Mutational analysis of a nanobody designed against ribosomal protein L18

The nanobody covers a β-sheet face of 50S ribosomal protein L18 from Flavobacteriales, together with the adjoining loops and helices. This surface combines exposed aromatic and aliphatic side chains with accessible strand edges and a border rich in lysine and arginine.

The target sequence is: MKGNNRNIRNMNIPRLSVFRSNKEIYVQIIDDINQITLISYSSIIEKKKNNKKMTKSEMSNIVGKKIAEKMLKLKIKKIFVDIKKYRYKGRIKILIEAIRKNGIKI

The starting nanobody is: EVQLVESGGGQVETGGSLRLSCQASGSTSSIYDFAWFRQRPGKEREFVATIEVSSGRTTYGSSVKGRFTISRDNAKSTVYLQMNSLKPEDTAVYYCYAQWRNGGSWGQGTQVTVSS

The predicted pose of the binder on its target:
Amino acid sequence: MKGNNRNIRNMNIPRLSVFRSNKEIYVQIIDDINQITLISYSSIIEKKKNNKKMTKSEMSNIVGKKIAEKMLKLKIKKIFVDIKKYRYKGRIKILIEAIRKNGIKI
Amino acid sequence: EVQLVESGGGQVETGGSLRLSCQASGSTSSIYDFAWFRQRPGKEREFVATIEVSSGRTTYGSSVKGRFTISRDNAKSTVYLQMNSLKPEDTAVYYCYAQWRNGGSWGQGTQVTVSS
């Protein structure tokens, strides 16, 4: 708890970064030390793999589940969530809760 | 609403360079991230690079790190992708993306073709 994360973040913990539009959500897991994206997933990719119609909330949950599964395969068990200027509600909340529910420490 | 227009695509030989531009218009003061994505033939759209407006912090896809540089001209609301040491596998349609609090926009894409 004593971490000064606002001023000095532990760069060894990968960062979750979220992009969204009115229709889509994209997620990345970023290594800030090397400035590279380790994993990504998106609602566009999920739609191409699964033709089933889903609400935006259902899609956010599935994207969260899928990115968590990809993280675990790479032995990434803890992340820092960068919500930037988003409010913690709606699709963002659903995504983050899905990631936590599927075994990732936030 | 934000509109994005990419330019600078074209054909180039392996080892060459191109500079892509993305001009943002509309409610551009609300944008807090820009990104480049690409779609290679027969592949899904993939992340290339991102830049945060406020901090200037950048991130790259592992296949382009060290070869591509994302940058921004704040005064012109323009984002660039400098692509050096191009390879045939960099052939793709490149898309600009802008993110704000309640949404995001895609550009129309610009074609980059790298010949052997």
């Amino acid at each position: 708890m004593k971490g000064n994360n606002r001023n000095i973040r532990n760069m060894n913990i990968p960062r979750l970064s979220v992009f969204r539009s009115n229709k889509e959500i994209y997620v990345q897991i970023i290594d800030d030390i090397n400035q590279i994206t380790l994993i990504s997933y998106s609602s566009i990719i999920e739609k191409k793999k699964n033709n089933k119609k889903m609400t935006k909330s259902e899609m956010s949950n599935i994207v969260g589940k899928k990115i968590a599964e990809k993280m675990l395969k790479l032995k990434i068990k803890k992340i820092f969530v960068d919500i930037k200027k988003y409010r913690y509600k709606g699709r963002i909340k659903i995504l983050i809760e899905a990631i936590r529910k599927n075994g990732i420490k936030i | 609403e934000v509109q994005l227009v990419e330019s600078g695509g074209g054909q180039v030989e392996t080892g060459g360079s191109l500079r892509l531009s993305c001009q943002a218009s509309g409610s551009t003061s609300s944008i807090y991230d820009f990104a480049w994505f690409r779609q290679r033939p027969g592949k899904e759209r993939e992340f290339v690079a991102t830049i945060e407006v406020s901090s200037g912090r950048t991130t790259y896809g592992s296949s382009v790190k060290g070869r591509f540089t994302i940058s921004r001209d704040n005064a012109k609301s323009t984002v660039y992708l400098q692509m050096n040491s191009l390879k045939p596998e960099d052939t793709a349609v490149y898309y600009c993306y802008a993110q704000w609090r309640n949404g995001g926009s895609w550009g129309q894409g610009t074609q980059v073709t790298v010949s052997s």

All structures and effects on binding are computed, not measured. Residues are numbered sequentially along each chain, without an antibody numbering scheme. Mutations are always in the binder, and each variant is compared with its parent, the best design up to that point.

(1) Y97A shortens a CDR3 tyrosine that lies against target Phe19 and hydrogen-bonds to the backbone of target Arg20. Predicted affinity rises, and the variant becomes the parent. Ala97 still touches Phe19, while binder Gln99 gains a hydrogen bond to the backbone of target Val18. The smaller side chain may let CDR3 settle closer to the strand.

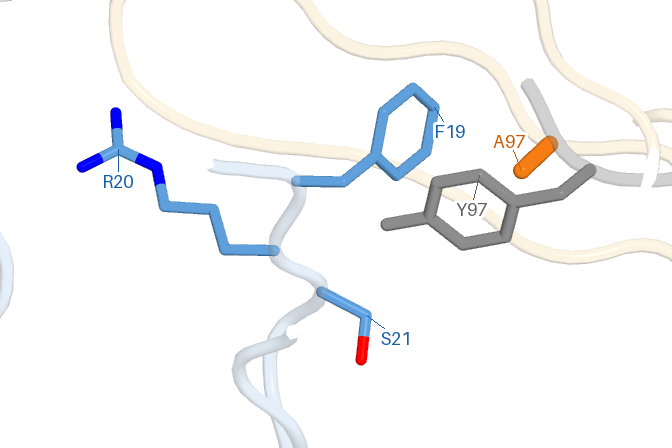
Y97A is shown with target Phe19, Arg20 and Ser21, with the old side chain gray, the new one orange and target residues blue. Only one of the repeated predictions is pictured each time, with dashes for its possible hydrogen bonds; the text follows the consensus of the predictions, so the two can differ.

(2) A98M/Q99V alters Ala98, which grazes target Phe19, and Gln99, which contacts that ring and hydrogen-bonds to target Tyr86 and the backbone of Val18 and Arg20. Predicted affinity is lower, so the parent stays. No reliable complex is obtained. Valine cannot make glutamine's side-chain hydrogen bonds, although the bulk of methionine may also contribute.

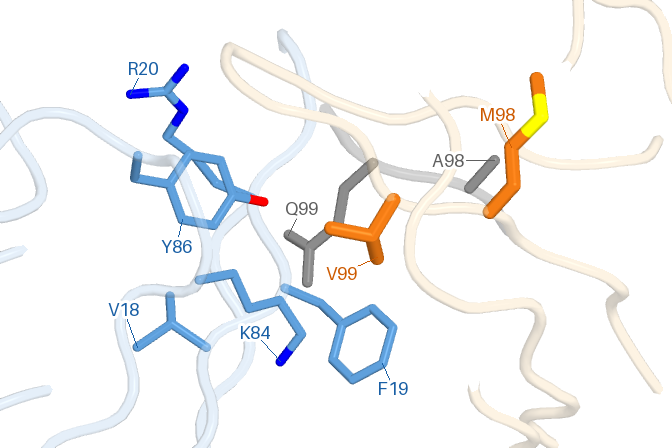
A98M/Q99V is shown with target Val18, Phe19, Arg20 and Tyr86.

(3) A98I/G103V places branched side chains at two CDR3 positions that only brush target Phe19 and Arg20, respectively. Predicted affinity falls sharply, and both mutations are dropped. The binding geometry is uncertain, but the loop may need small residues here to keep its shape.

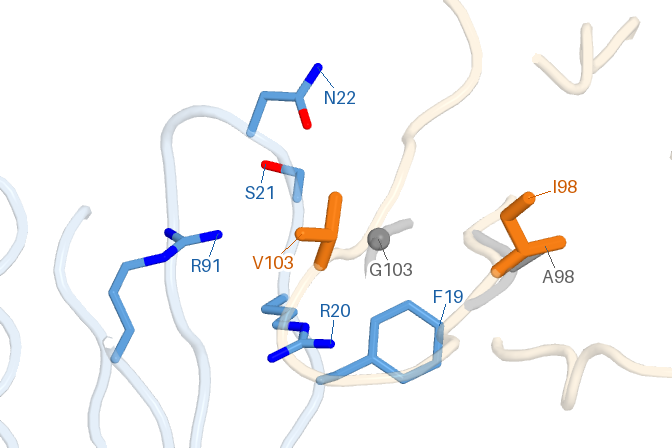
A98I/G103V is laid onto the parent's pose near target Phe19, Arg20 and Ser21.

(4) D33G removes the CDR1 carboxylate that forms a salt bridge with target Lys84. The variant has much lower predicted affinity and is set aside. It cannot be placed confidently on the target. Losing a negative charge beside this basic surface is a plausible cause.

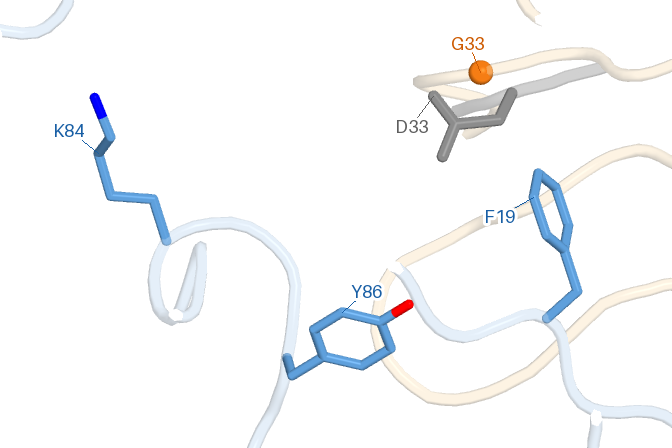
D33G is shown with target Phe19, Lys84 and Tyr86.

(5) E52W/T59W changes two CDR2 residues. Glu52 pairs with target Arg15 while lying near the like-charged Asp82, and Thr59 rests on target Ile30, Gln35 and Ile36. Predicted affinity falls steeply, leaving the parent in place. Without a dependable structure, the lost salt bridge and crowding by two indole rings both remain possible explanations.

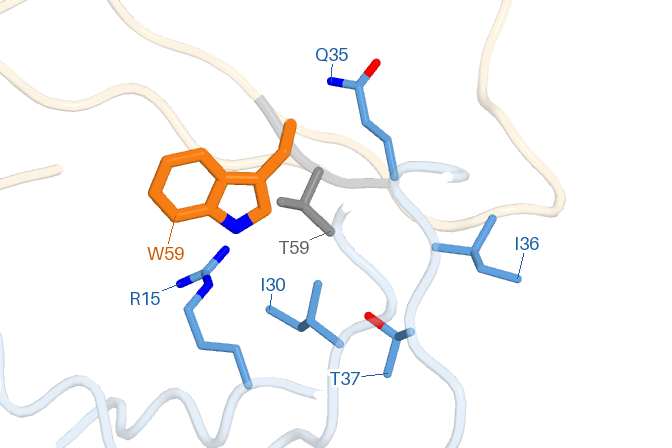
T59W is shown with target Arg15, Ile30, Gln35 and Ile36.

(6) T59F alone replaces the same threonine over target Ile30, Gln35 and Ile36. Predicted affinity is much higher, and the mutation is carried forward. Phe59 lies against target Arg15, Ile30 and Gln35. Elsewhere, binder Asp33 gains a salt bridge with target Lys85 and the Trp100 backbone bonds to target Arg20, although Gln99 loses its bond to target Tyr86. The benefit may come from both the ring's packing and these wider adjustments.

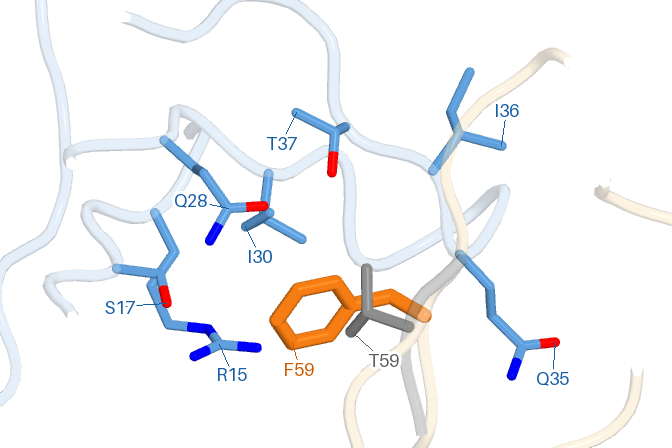
T59F is shown with target Arg15, Ile30, Gln35 and Ile36.

(7) A35H enlarges a CDR1 alanine that sits against target Phe19. Predicted affinity falls greatly, and alanine is retained. His35 still meets Phe19, but binder Asp33 leaves that ring and switches from target Lys85 to Lys84, while binder Arg45 loses contact with target Tyr26. The imidazole probably takes up enough room to displace its neighbours.

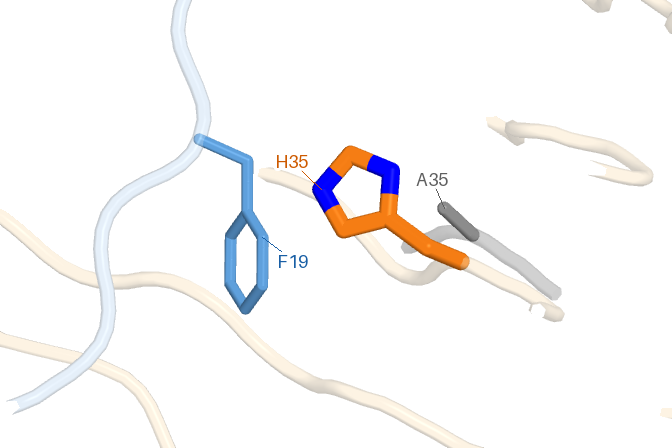
A35H is shown with target Phe19.

(8) F59W/G104Q replaces the phenylalanine on target Arg15, Ile30 and Gln35, along with a CDR3 glycine that skims target Arg20 and Ser21. Predicted affinity is far lower, and neither mutation is kept. Trp59 hydrogen-bonds to target Gln28 but no longer covers Arg15, and Gln104 makes little contact. The binder also loses the Glu52 salt bridge to target Arg15 and the Trp100 backbone bond to target Arg20, which may outweigh the new bond.

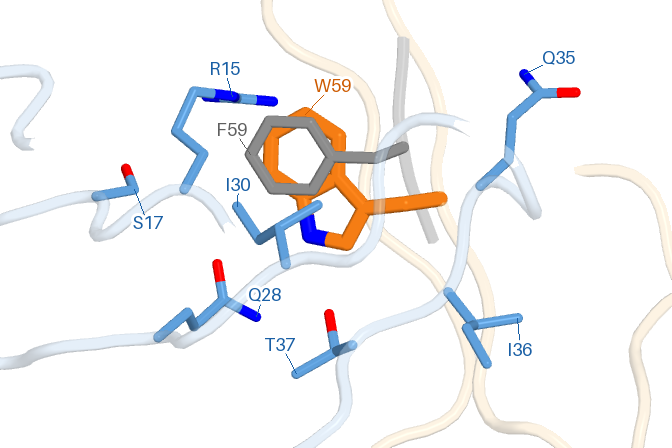
F59W is shown with target Arg15, Gln28, Ile30 and Gln35.

(9) F59I/G104D exchanges the same packed ring and lightly touching glycine for aliphatic and acidic residues. A large fall in predicted affinity leaves the parent unchanged. Ile59 contacts target Ile30, Gln35 and Ile36, and Asp104 hydrogen-bonds to target Tyr86 and the Arg20 backbone. However, binder Asp33 and Glu52 both lose salt bridges to target Lys85, and their new ones, to Lys84 and Arg6, apparently do not compensate.

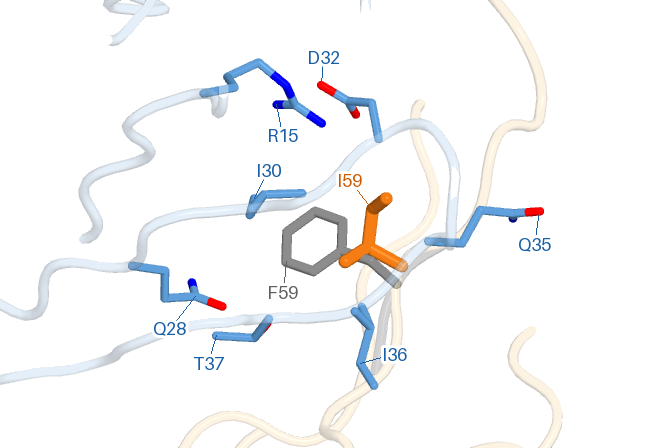
F59I is shown with target Arg15, Ile30, Gln35 and Ile36.

(10) Y32K/F59T replaces a CDR1 tyrosine lying against target Lys85 and restores threonine where Phe59 covers target Arg15, Ile30 and Gln35. Predicted affinity rises markedly, giving a new parent. Thr59 resumes its earlier contacts, Lys32 still touches Lys85, and binder Asp33 and Glu52 now also pack against that lysine. This design differs from variant 1 only by Y32K, so that mutation accounts for the gain between those two. Removing the ring may help the acidic residues close around Lys85.

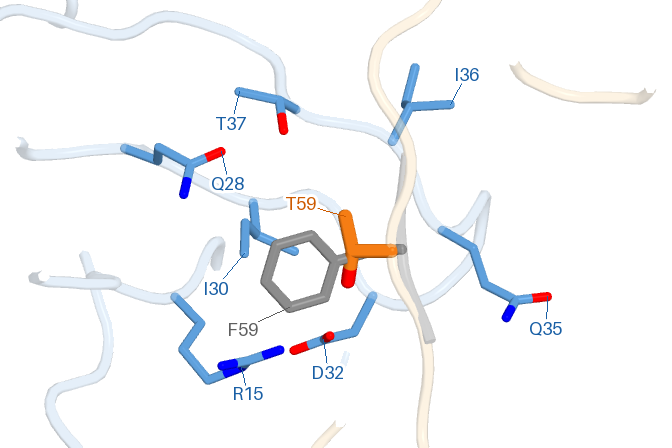
F59T is shown with target Arg15, Ile30, Gln35 and Ile36.

(11) D33N neutralizes the aspartate that touches target Phe19 and forms a salt bridge with target Lys85. Predicted affinity is much lower, so Asp33 stays. No trustworthy pose emerges. Since asparagine is nearly the same size, this result and D33G together suggest that the charge itself matters.

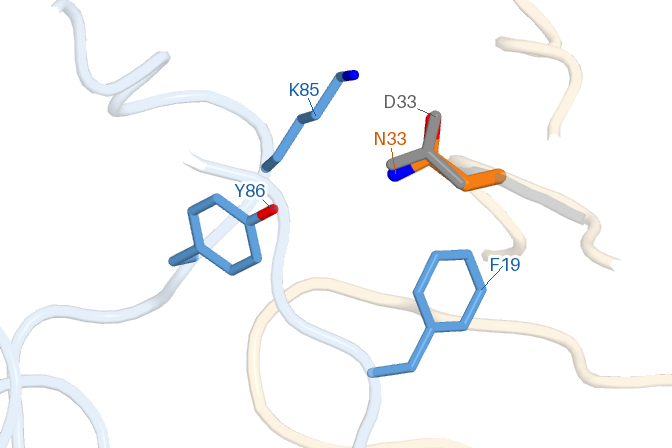
D33N is laid onto the parent's pose beside target Phe19, Lys85 and Tyr86.

(12) R57W/R101G removes two arginines. Arg57 pairs with target Asp32 but lies near the positive Arg9, Arg15 and Lys85, while Arg101 lies along target Lys84, Lys85 and Arg87. Predicted affinity is essentially unchanged, and the parent is kept. Trp57 contacts target Met11 and Gln35 and hydrogen-bonds to Asp32, and Gly101 preserves the backbone bonds to target Arg20 and Arg87. Both arginine side chains may be dispensable, or opposing effects may cancel.

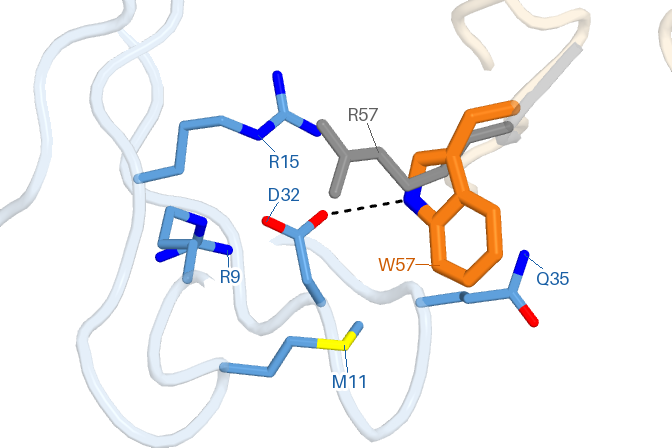
R57W is shown with target Arg9, Met11, Arg15, Asp32 and Gln35.

(13) R101I/G104N alters the arginine along target Lys84, Lys85 and Arg87 and the glycine beside target Arg20 and Ser21. Predicted affinity falls sharply, and the variant is discarded. Its contacts cannot be assigned reliably. Every variant replacing Gly104 fares poorly, hinting that the loop needs glycine's flexibility, although each also carries a second mutation.

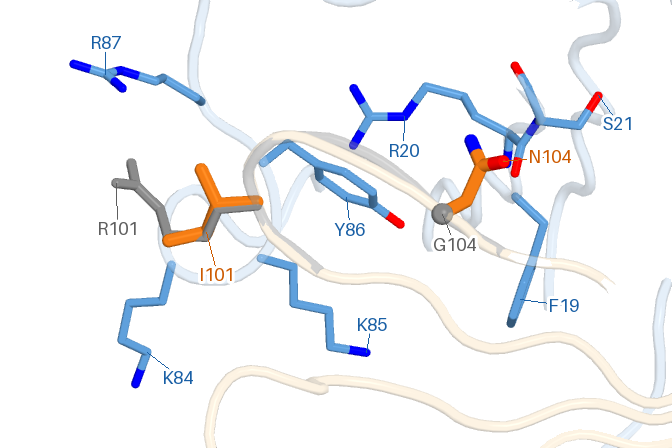
R101I/G104N is laid onto the parent's pose near target Arg20, Ser21, Lys85 and Arg87.

(14) A97P introduces proline where alanine meets target Phe19. With predicted affinity far lower, the parent stands. The complex is not modelled with confidence, but proline lacks an amide hydrogen and may distort the strand leading into CDR3.

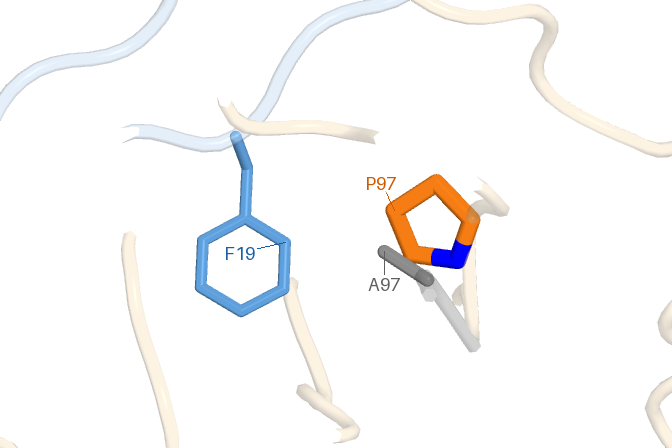
A97P is laid onto the parent's pose beside target Phe19.

(15) F34M/W100M replaces Phe34, which scarcely reaches target Phe19, and Trp100, which bonds to target Arg20 through its backbone. Predicted affinity is higher, and both mutations pass into the parent. The methionines make the same contacts as their predecessors. In the framework, Glu44 gains contact with target Ile44, and Phe47 trades target Thr37 for Phe19 and Val27. An indirect adjustment of the fit seems likely, and neither mutation can be credited alone.

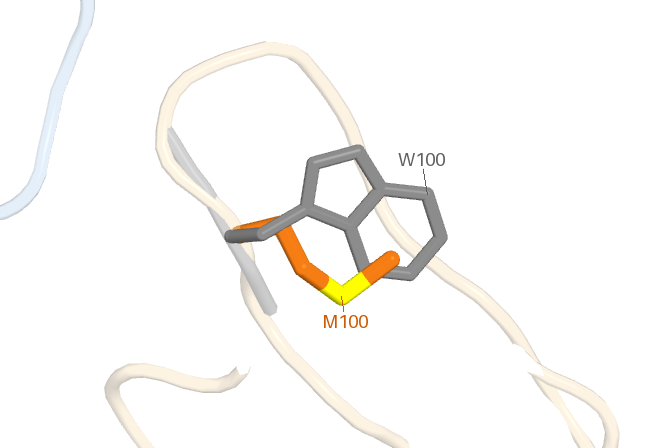
W100M is shown with no target residue close enough to be drawn.

(16) A97I/G103L adds bulk to the alanine on target Phe19 and the glycine at the edge of target Arg20. Predicted affinity falls heavily, and the pair is rejected. No convincing bound arrangement is found. Crowding at position 97 would agree with Y97A, but Leu103 could equally be responsible.

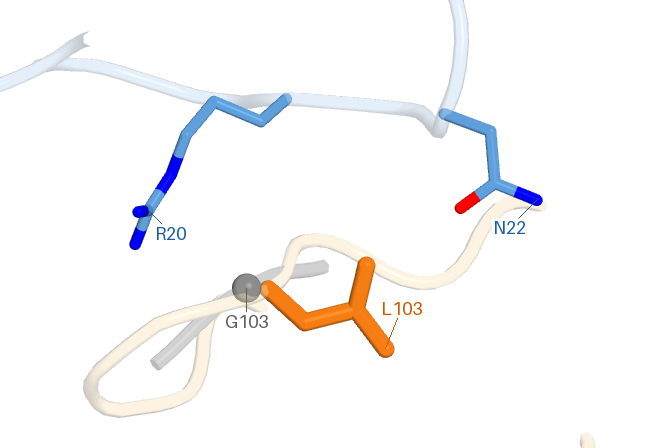
G103L is laid onto the parent's pose near target Arg20 and Asn22.

(17) M34L exchanges the methionine that lightly touches target Phe19. Predicted affinity stays about the same, and Met34 is retained. Leu34 makes an equally marginal contact, suggesting that either hydrophobic side chain serves here.

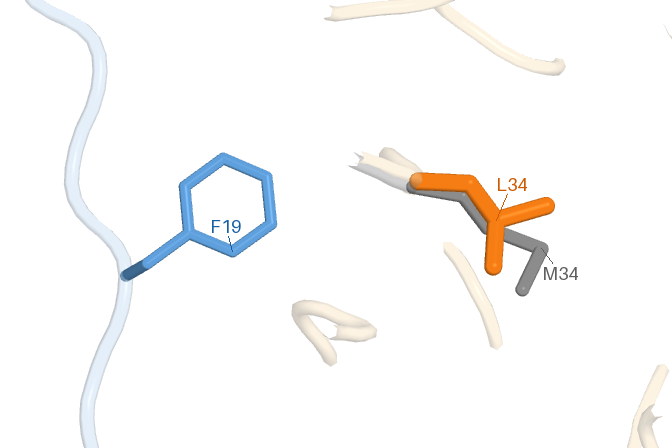
M34L is shown with target Phe19.

The best design overall is variant 15, which carries Y32K/F34M/Y97A/W100M. Its interface is modelled confidently, and its predicted affinity is much higher than that of the starting nanobody.

Its sequence is: EVQLVESGGGQVETGGSLRLSCQASGSTSSIKDMAWFRQRPGKEREFVATIEVSSGRTTYGSSVKGRFTISRDNAKSTVYLQMNSLKPEDTAVYYCAAQMRNGGSWGQGTQVTVSS

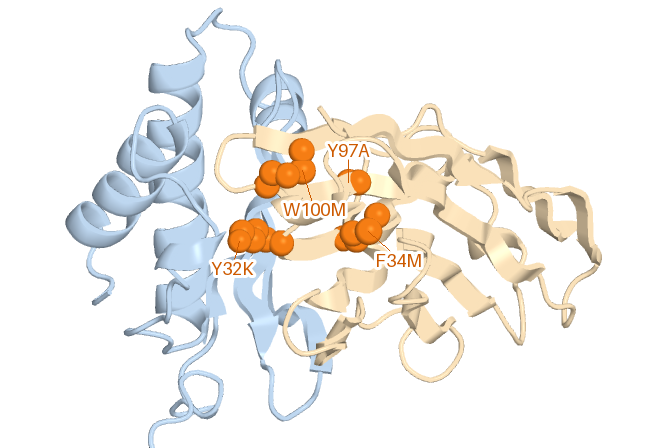
The final complex is shown with the target pale blue, the binder pale orange and side chains that differ from the start as orange spheres.

The predictions favor a binder that surrounds target Phe19 without crowding it, with alanine at positions 35 and 97 and the framework rings Phe37 and Phe47 spanning target Phe19 and Tyr26. The basic border is best met by acidic residues: Asp33, the best-supported requirement, pairs with target Lys85, and Glu52 with target Arg15 and Lys85. Lysine is preferred to tyrosine at binder position 32. Hydrogen bonds complete the modelled interface, linking binder Thr58 and Tyr60 to the target strand bearing Gln35 and Thr37, and binder Gln99 and the CDR3 backbone to target Arg20.

Binder position 59 accepts threonine or phenylalanine over target Ile30, and position 34 accepts methionine or leucine alongside Met100. The predictions argue against neutralizing Asp33 or placing histidine at 35 or proline at 97. Less certainly, because the evidence comes from paired mutations, they disfavor tryptophan or isoleucine at 59, replacing Glu52 or Gln99, and enlarging Ala98, Gly103 or Gly104.